# Shaping an antibody interface against the archaeal protein DRN74_01475

The target is the UPF0235 protein DRN74_01475 from a Micrarchaeota archaeon, possibly a single domain of it: MIKEIREGCLLDVEIKPHSEAFSIEGLDPWQNRVKIRVKASPLKGKANRELLSNLKQIIGADVEIVKGEHSTKKTLLIRAKKGEIKKRLNL

The starting binder is this antibody Fv: VH: EVQLVESGGGLVQPGGSLRLSCAASGFNLDDYFIHWVRQAPGKGLEWVASILEGYDIESYADSVKGRFTISADTSKNTAYLQMNSLRAEDTAVYYCARESDDPSPFDVAIEYWGQGTLVTVSS VL: DIQMTQSPSSLSASVGDRVTITCRASQSVGNYLAWYQQKPGKAPKLLIYSTSNRQSGVPSRFSGSRSGTDFTLTISSLQPEDFATYYCQQQNLLRRTFGQGTKVEIK

This is the structural model for those sequences.
Amino acid sequence: MIKEIREGCLLDVEIKPHSEAFSIEGLDPWQNRVKIRVKASPLKGKANRELLSNLKQIIGADVEIVKGEHSTKKTLLIRAKKGEIKKRLNL
Amino acid sequence: EVQLVESGGGLVQPGGSLRLSCAASGFNLDDYFIHWVRQAPGKGLEWVASILEGYDIESYADSVKGRFTISADTSKNTAYLQMNSLRAEDTAVYYCARESDDPSPFDVAIEYWGQGTLVTVSS
Amino acid sequence: DIQMTQSPSSLSASVGDRVTITCRASQSVGNYLAWYQQKPGKAPKLLIYSTSNRQSGVPSRFSGSRSGTDFTLTISSLQPEDFATYYCQQQNLLRRTFGQGTKVEIK
């Protein structure tokens, strides 16, 4: 779910595009992924840009997709400490 | 001591394939990003690919995406670069490299380098 | 990808000279920029990380600084062992791109 590495933390997420609002829905214990809803379609990177922009604003740190750029199941690198990420995402 | 030893370089024809190896010692390979960086004769450094094996993370430069595959075998503490559809512009010394330990929060540079292995792609 | 543009591509200098090398990022990389030194036939050596922090064993004549997306490596008094090629590398993104290099030659 959240794993500390030297560059920050890795966060496994699953994205639901075409949603009514952006929201962080919490941990899916079956997949061990944080479920996140985005409003945008997945086409032409719109969902990815919305995801990254909102998470950067919420966490106050740089966020990058490091796995699953074209998949709803993604791994994010967040340049922040684990405790700050948990606090900011209410996890 | 942290050591990285590249092997597998050689002469290959355009369109051919070659696999490079990077034997790591002094650390657990799956705990660190491992990088391949190449340098064409008389030219500068070019990042090629990176892997963090313990988390199944890979990334590639646009110039090699779709042709090169980085991988690792944790039981052998060895990383690999599979190079397919080779072109003349892939001719270079290929370095295997590891990120630095943790000299400051979230800023890790490439501290440990192998000695390189030469790949020559020519007719 | 973030492009890293170094200038100059080469320079000639004498021992004792102050040498300045610049690297410009095509977009913000924060402070995530490193400088490397490479001598012919050798692997690169890390000099500066995080814009201005000297790696262990690097002499104090090497310093790094930033103004926006412009980064500078300065050698305050060039020594004979400093004739080499220098590279910047951005590390803000997983794709850790290098500048094209600056060759420092003896005058």

The site combines two stretches of the target, roughly Lys3 to Leu10 and Asp62 to Lys67, with the strand and loop around Arg79. Charged side chains such as Arg6, Glu7 and Glu64 share it with the hydrophobic Ile5, Leu10 and Val66.

Antibody residues are labelled VH or VL, and unlabelled residues belong to the target. Numbering is sequential along each chain. Every structure and binding effect here comes from a computer model and its scoring, with nothing measured. Each candidate adds one substitution to the baseline, the best design so far, and is compared with it.

## Around the target's Arg6 and Arg79 loops

The first candidate has isoleucine in place of VH Phe33, in CDR-H1, and the predicted effect is strongly negative. Phenylalanine rests against Glu7, whereas with isoleucine the complex cannot be modelled reliably. The flat ring may provide a fit that a branched side chain cannot, though there are no new contacts to inspect.

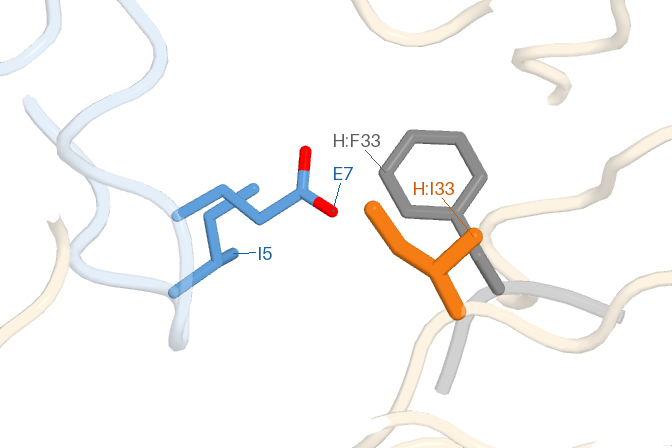
Isoleucine (orange) in place of VH Phe33 (gray), with target Ile5 and Glu7 in blue. Here and below, any dashes link polar atoms that lie close in one sampled model; a bond that most other predictions lack is treated as absent in the text.

Glutamate in place of VH Asp31, in the same loop, is predicted to be neutral. Either acid only grazes Arg6, so the extra methylene appears to add little. The baseline keeps aspartate.

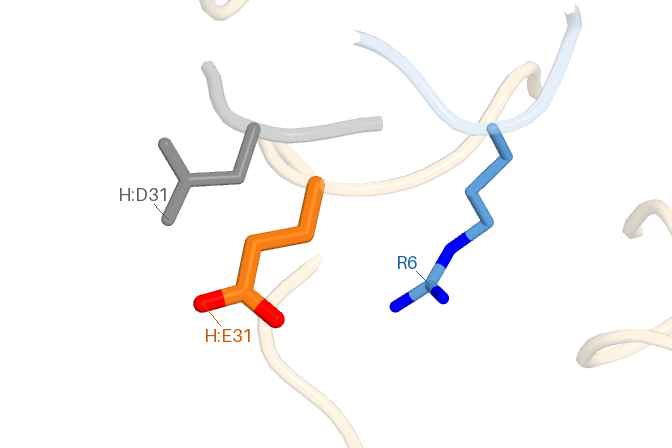
Glutamate in place of VH Asp31, with target Arg6.

Leucine in place of VL Asn92, in CDR-L3, is predicted to be beneficial. The backbone hydrogen bond to Arg79 persists, and leucine adds packing against Asp62. That contact plausibly explains the gain, since even a charged residue offers carbon atoms to lean on. This candidate becomes the baseline.

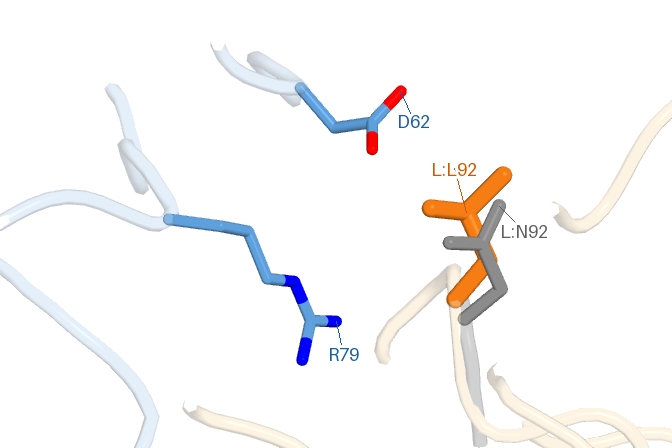
Leucine in place of VL Asn92, with target Asp62 and Arg79.

With proline in place of VH Phe106, in CDR-H3, the candidate is inferior by the score. Phenylalanine spans both target loops, touching Glu7, Gly8, Arg79, Ala80 and Lys81 and making a backbone hydrogen bond to Arg79. Proline holds no lasting contact. VH Pro105 now meets Glu7 and VH Asp56 forms a salt bridge with Lys67, but these apparently cannot replace the ring.

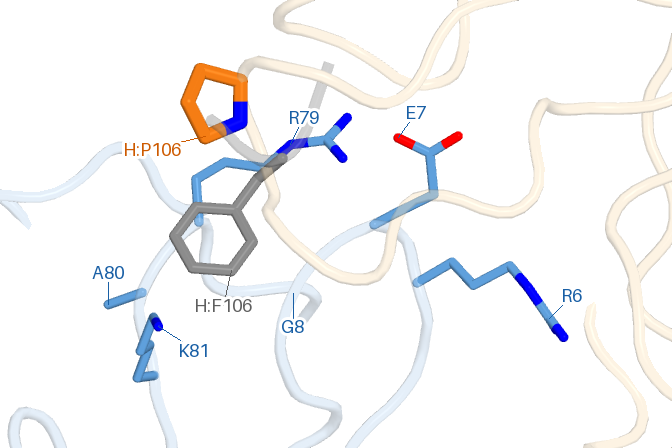
Proline in place of VH Phe106, with target Arg6 to Gly8 and Arg79 to Lys81.

## The target's strands and the neighbouring Glu7

For arginine in place of VL Leu93, in CDR-L3, the predicted effect is positive. Both side chains lie against Glu64, and no salt bridge appears, so the contacts alone do not explain the gain. A positive charge may simply suit the acidic surroundings of Glu64 and Asp62. The baseline now carries both VL Leu92 and VL Arg93.

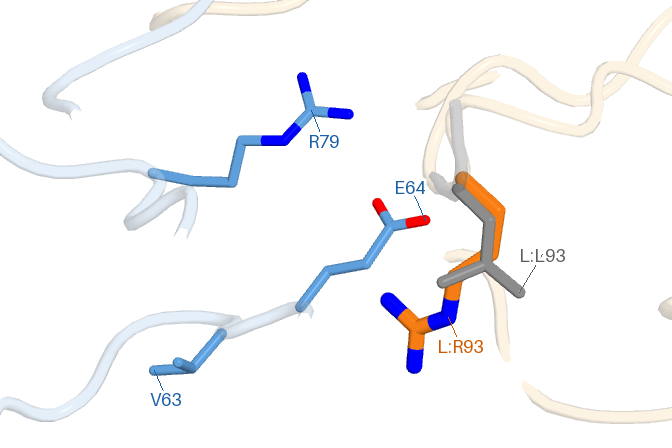
Arginine in place of VL Leu93, with target Val63, Glu64 and Arg79.

Phenylalanine in place of VH Tyr55, in CDR-H2, is level with the baseline by the score. Either ring covers Lys3, Ile5 and Leu10, suggesting that the hydroxyl contributes little. Tyrosine stays.

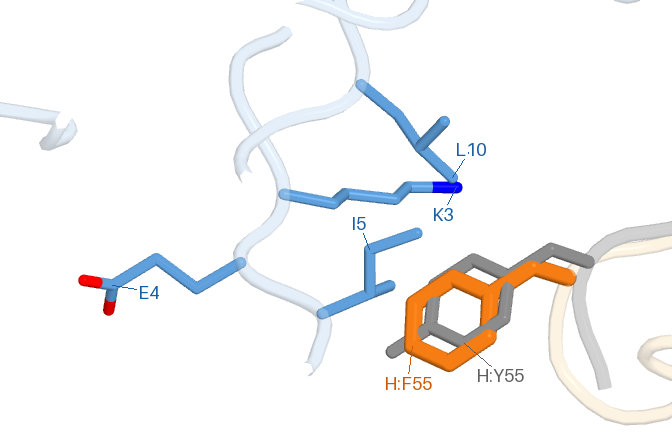
Phenylalanine in place of VH Tyr55, with target Lys3, Glu4, Ile5 and Leu10.

Aspartate in place of VH Glu99, in CDR-H3, is predicted to be deleterious. The glutamate sits near the similarly charged Glu7, and so does the shorter aspartate, leaving the likely repulsion in place. VL Arg96 gains a salt bridge to Glu7, so the contacts offer no clear reason for the decline.

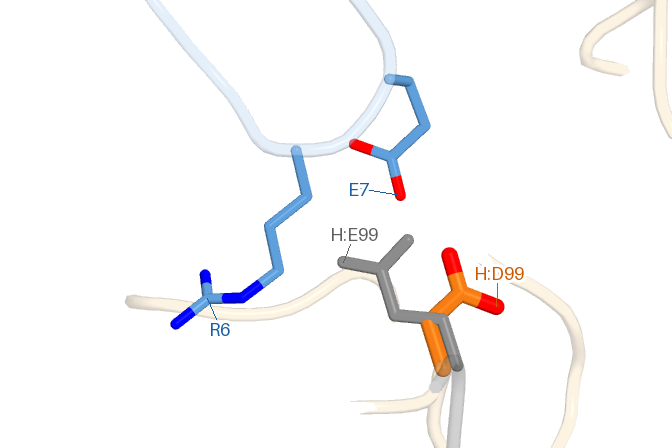
Aspartate in place of VH Glu99, with target Arg6 and Glu7.

## Side chains facing Arg6, Glu64 and Arg79

The next candidate puts phenylalanine in place of VH Tyr32, in CDR-H1, and is predicted to be neutral. Tyrosine both presses against Arg6 and hydrogen-bonds to it, while phenylalanine keeps only the packing. The hydrogen bond therefore looks dispensable, although the baseline retains tyrosine.

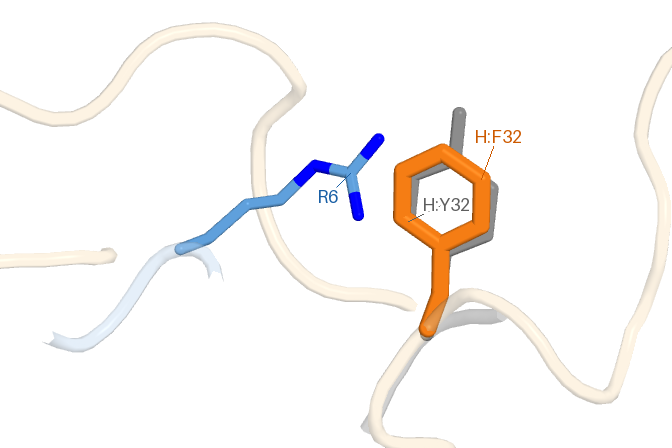
Phenylalanine in place of VH Tyr32, with target Arg6.

Phenylalanine in place of VL Arg93 is far inferior by the score. The ring still contacts Glu64, while VL Arg96 now lies near the like charge of Arg79. Leucine, arginine and phenylalanine all touch Glu64, yet arginine fares best, which suggests that charge or flexibility matters more here than hydrophobic bulk.

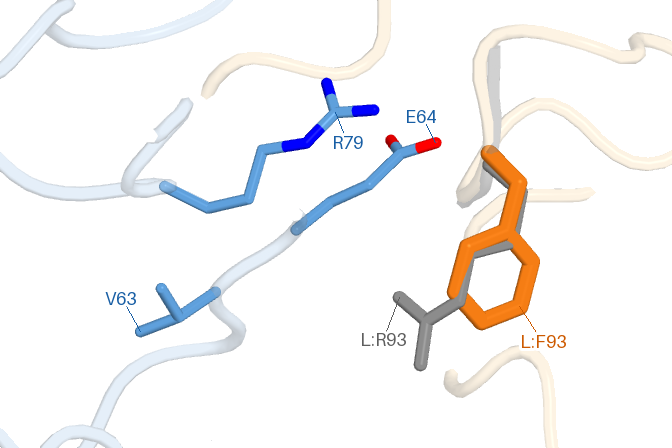
Phenylalanine in place of VL Arg93, with target Val63, Glu64 and Arg79.

With histidine in place of VH Tyr32, the predicted effect is negative. Histidine stays against Arg6 without tyrosine's hydrogen bond. VH Asp31 also loses the backbone hydrogen bond it makes to Arg6 in the baseline, and VL Arg96 approaches Arg79. Since phenylalanine is tolerated, the smaller, more polar ring is a likelier cause than the missing hydroxyl.

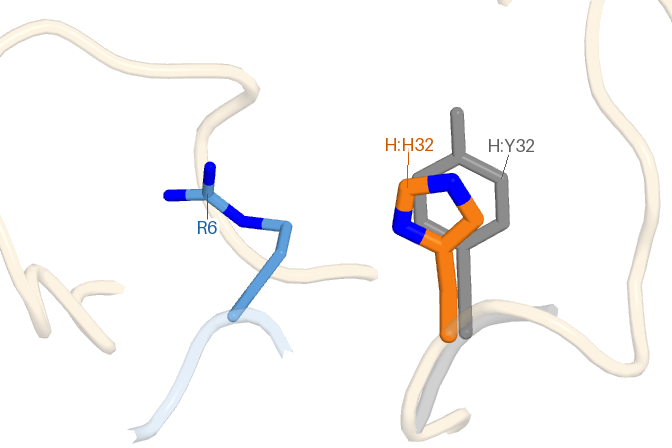
Histidine in place of VH Tyr32, with target Arg6.

Glutamine in place of VH Tyr32 is also predicted to be deleterious. It hardly reaches Arg6, whose backbone hydrogen bond with VH Asp31 gives way to one with VH Ser100. VH Arg98 brings a like charge near Arg6, while VL Arg96 gains a salt bridge to Glu7. Together, the three substitutions suggest that Arg6 prefers a six-membered aromatic ring, a common partner for arginine.

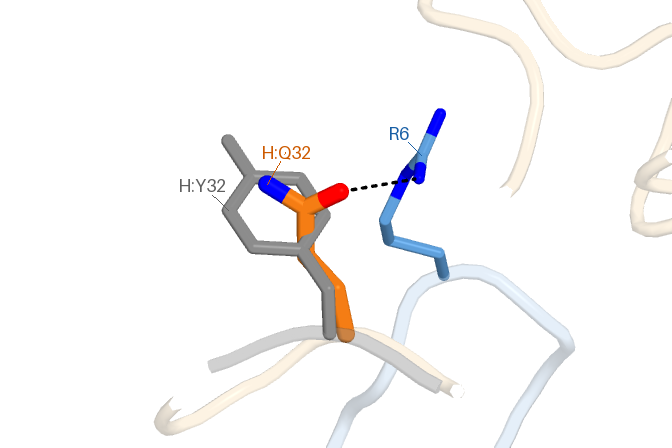
Glutamine in place of VH Tyr32, with target Arg6.

On the other chain, tryptophan in place of VL Tyr32, in CDR-L1, has a strongly negative predicted effect. Both rings meet Arg79, but with tryptophan that arginine loses its backbone hydrogen bond with VH Phe106 and has VL Arg96 close by. The larger ring may disturb the arrangement around Arg79, outweighing a new salt bridge between VL Arg93 and Asp62.

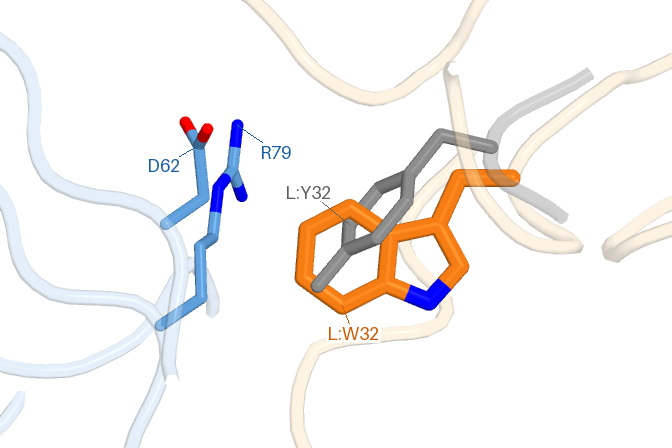
Tryptophan in place of VL Tyr32, with target Asp62 and Arg79.

## The Ile5, Leu10 and Val66 surface and its charged neighbours

Glutamate in place of VH Leu52, in CDR-H2, is predicted to be strongly deleterious. Leucine nestles against Ile5, whereas glutamate finds no stable partner. VL Leu94 also loses Val66, and VL Arg96 pairs with Glu7 while nearing Arg79. A carboxylate is costly to remove from water and is probably a poor match for this nonpolar spot.

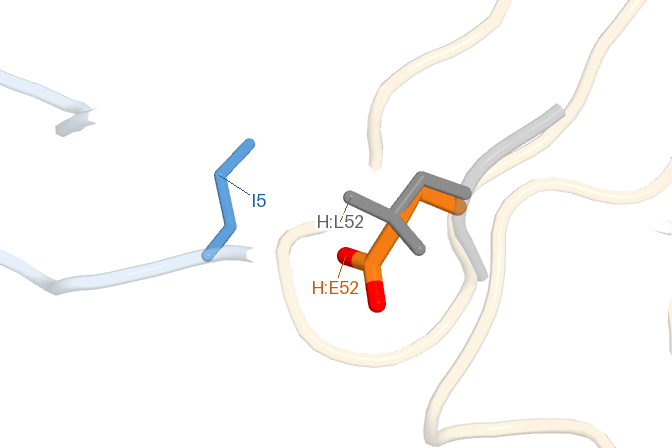
Glutamate in place of VH Leu52, with target Ile5.

A candidate with isoleucine in place of VH Val108, in CDR-H3, is inferior by the score. Both residues contact Arg6 and Glu7, and the only new feature is VL Arg96 lying near Arg79. Room for an extra carbon may be limited, but the contacts do not establish this.

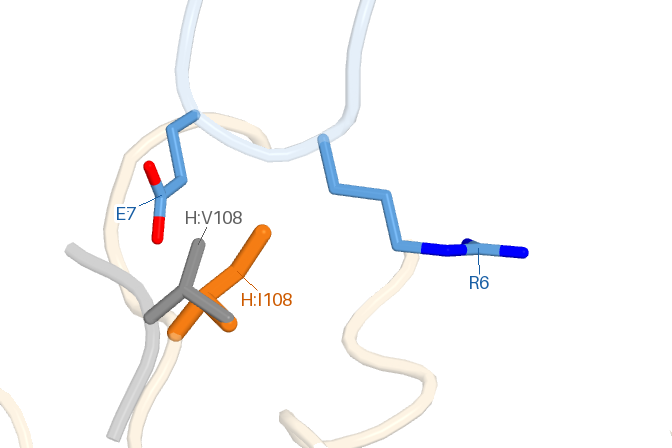
Isoleucine in place of VH Val108, with target Arg6 and Glu7.

For glutamate in place of VL Leu94, in CDR-L3, the predicted effect is strongly negative. The backbone hydrogen bond to Glu64 survives, but leucine's packing against Glu64 and Val66 is replaced by one acid facing another. VL Arg93 loses Glu64, and VH Asp31 loses its backbone bond to Arg6. Repulsion and lost packing probably outweigh the salt bridge gained between VL Arg96 and Glu7.

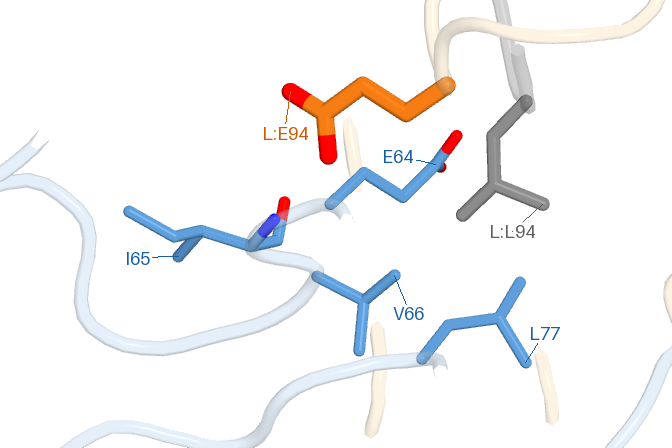
Glutamate in place of VL Leu94, with target Glu64, Ile65, Val66 and Leu77.

Proline in place of VL Arg96, in the same loop, is far inferior by the score. In the baseline this arginine only brushes Glu7. Proline makes no consistent contact, and VL Leu94 now reaches Glu7. Such small changes do not account for the result, so proline may be distorting CDR-L3 or removing support within the antibody.

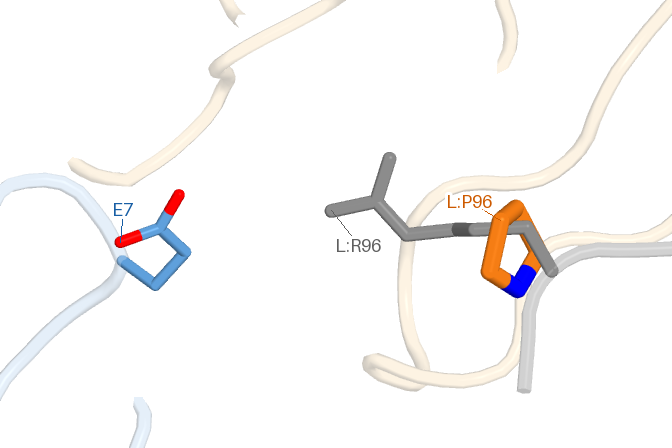
Proline in place of VL Arg96, with target Glu7.

Alanine in place of VH Ile57, in CDR-H2, is predicted to be strongly deleterious. Isoleucine bridges Leu10 and Val66, while alanine reaches only Val66. New contacts join VH Asp56 to Lys67, VH Glu58 to Val66 and VH Lys65 to Glu69, but VL Tyr32 loses Arg79 and VL Leu94 loses Val66. This pattern suggests that removing bulk lets the antibody shift at the expense of VL packing.

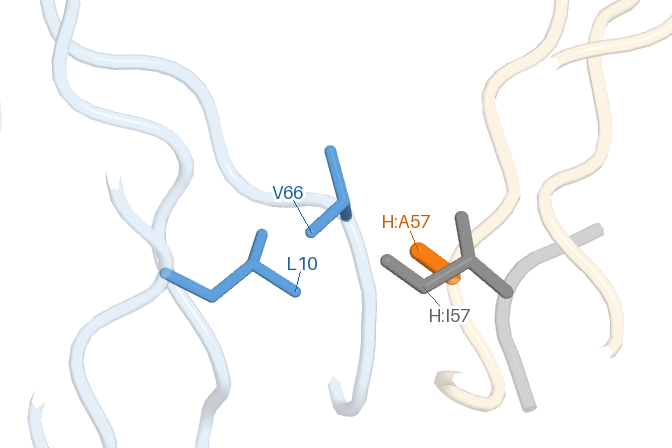
Alanine in place of VH Ile57, with target Leu10 and Val66.

With asparagine in place of VH Phe33, the predicted effect is negative. Ring packing against Glu7 becomes a hydrogen bond, VH Asp101 gains a backbone hydrogen bond to Arg6, and VL Leu94 touches Glu7. The polar contact may explain why asparagine costs less than isoleucine does against its earlier baseline, but neither matches the ring.

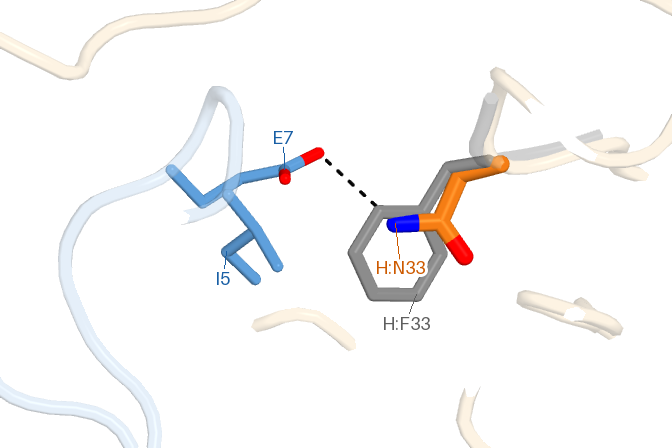
Asparagine in place of VH Phe33, with target Ile5 and Glu7.

## The interface as a whole

The best design has leucine in place of VL Asn92 and arginine in place of VL Leu93. It is far superior to the start by the score, and its interface is predicted with moderate confidence.

Its sequence is: VH: EVQLVESGGGLVQPGGSLRLSCAASGFNLDDYFIHWVRQAPGKGLEWVASILEGYDIESYADSVKGRFTISADTSKNTAYLQMNSLRAEDTAVYYCARESDDPSPFDVAIEYWGQGTLVTVSS VL: DIQMTQSPSSLSASVGDRVTITCRASQSVGNYLAWYQQKPGKAPKLLIYSTSNRQSGVPSRFSGSRSGTDFTLTISSLQPEDFATYYCQQQLRLRRTFGQGTKVEIK

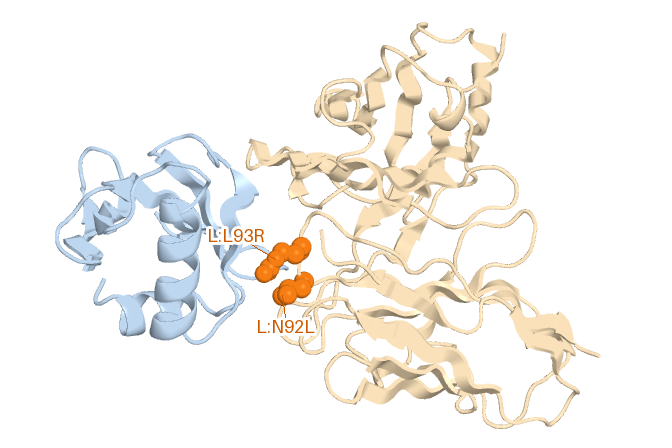
The final complex, with the target in pale blue, the antibody in pale orange, and VL Leu92 and VL Arg93 as orange spheres.

The predictions favor aromatic rings against the target's charged loops: VH Phe106 between Glu7 and Arg79, VH Phe33 on Glu7, tyrosine or phenylalanine at VH position 32 on Arg6, and VL Tyr32 on Arg79. Over Ile5, Leu10 and Val66, they favor hydrophobic cover from VH Leu52, VH Ile57, VL Leu94 and a ring at VH position 55. Beside the acidic Asp62 and Glu64, they favor leucine at VL position 92 and arginine at VL position 93, with the backbone hydrogen bonds of CDR-L3 intact.

They disfavor acids in place of VH Leu52 or VL Leu94, proline in place of VH Phe106 or VL Arg96, and phenylalanine at VL position 93. Size also appears to matter, since enlarging VL Tyr32 or VH Val108 and shortening VH Ile57 or VH Glu99 all lower predicted binding. At this site, a new hydrogen bond or salt bridge is not expected to make up for lost packing.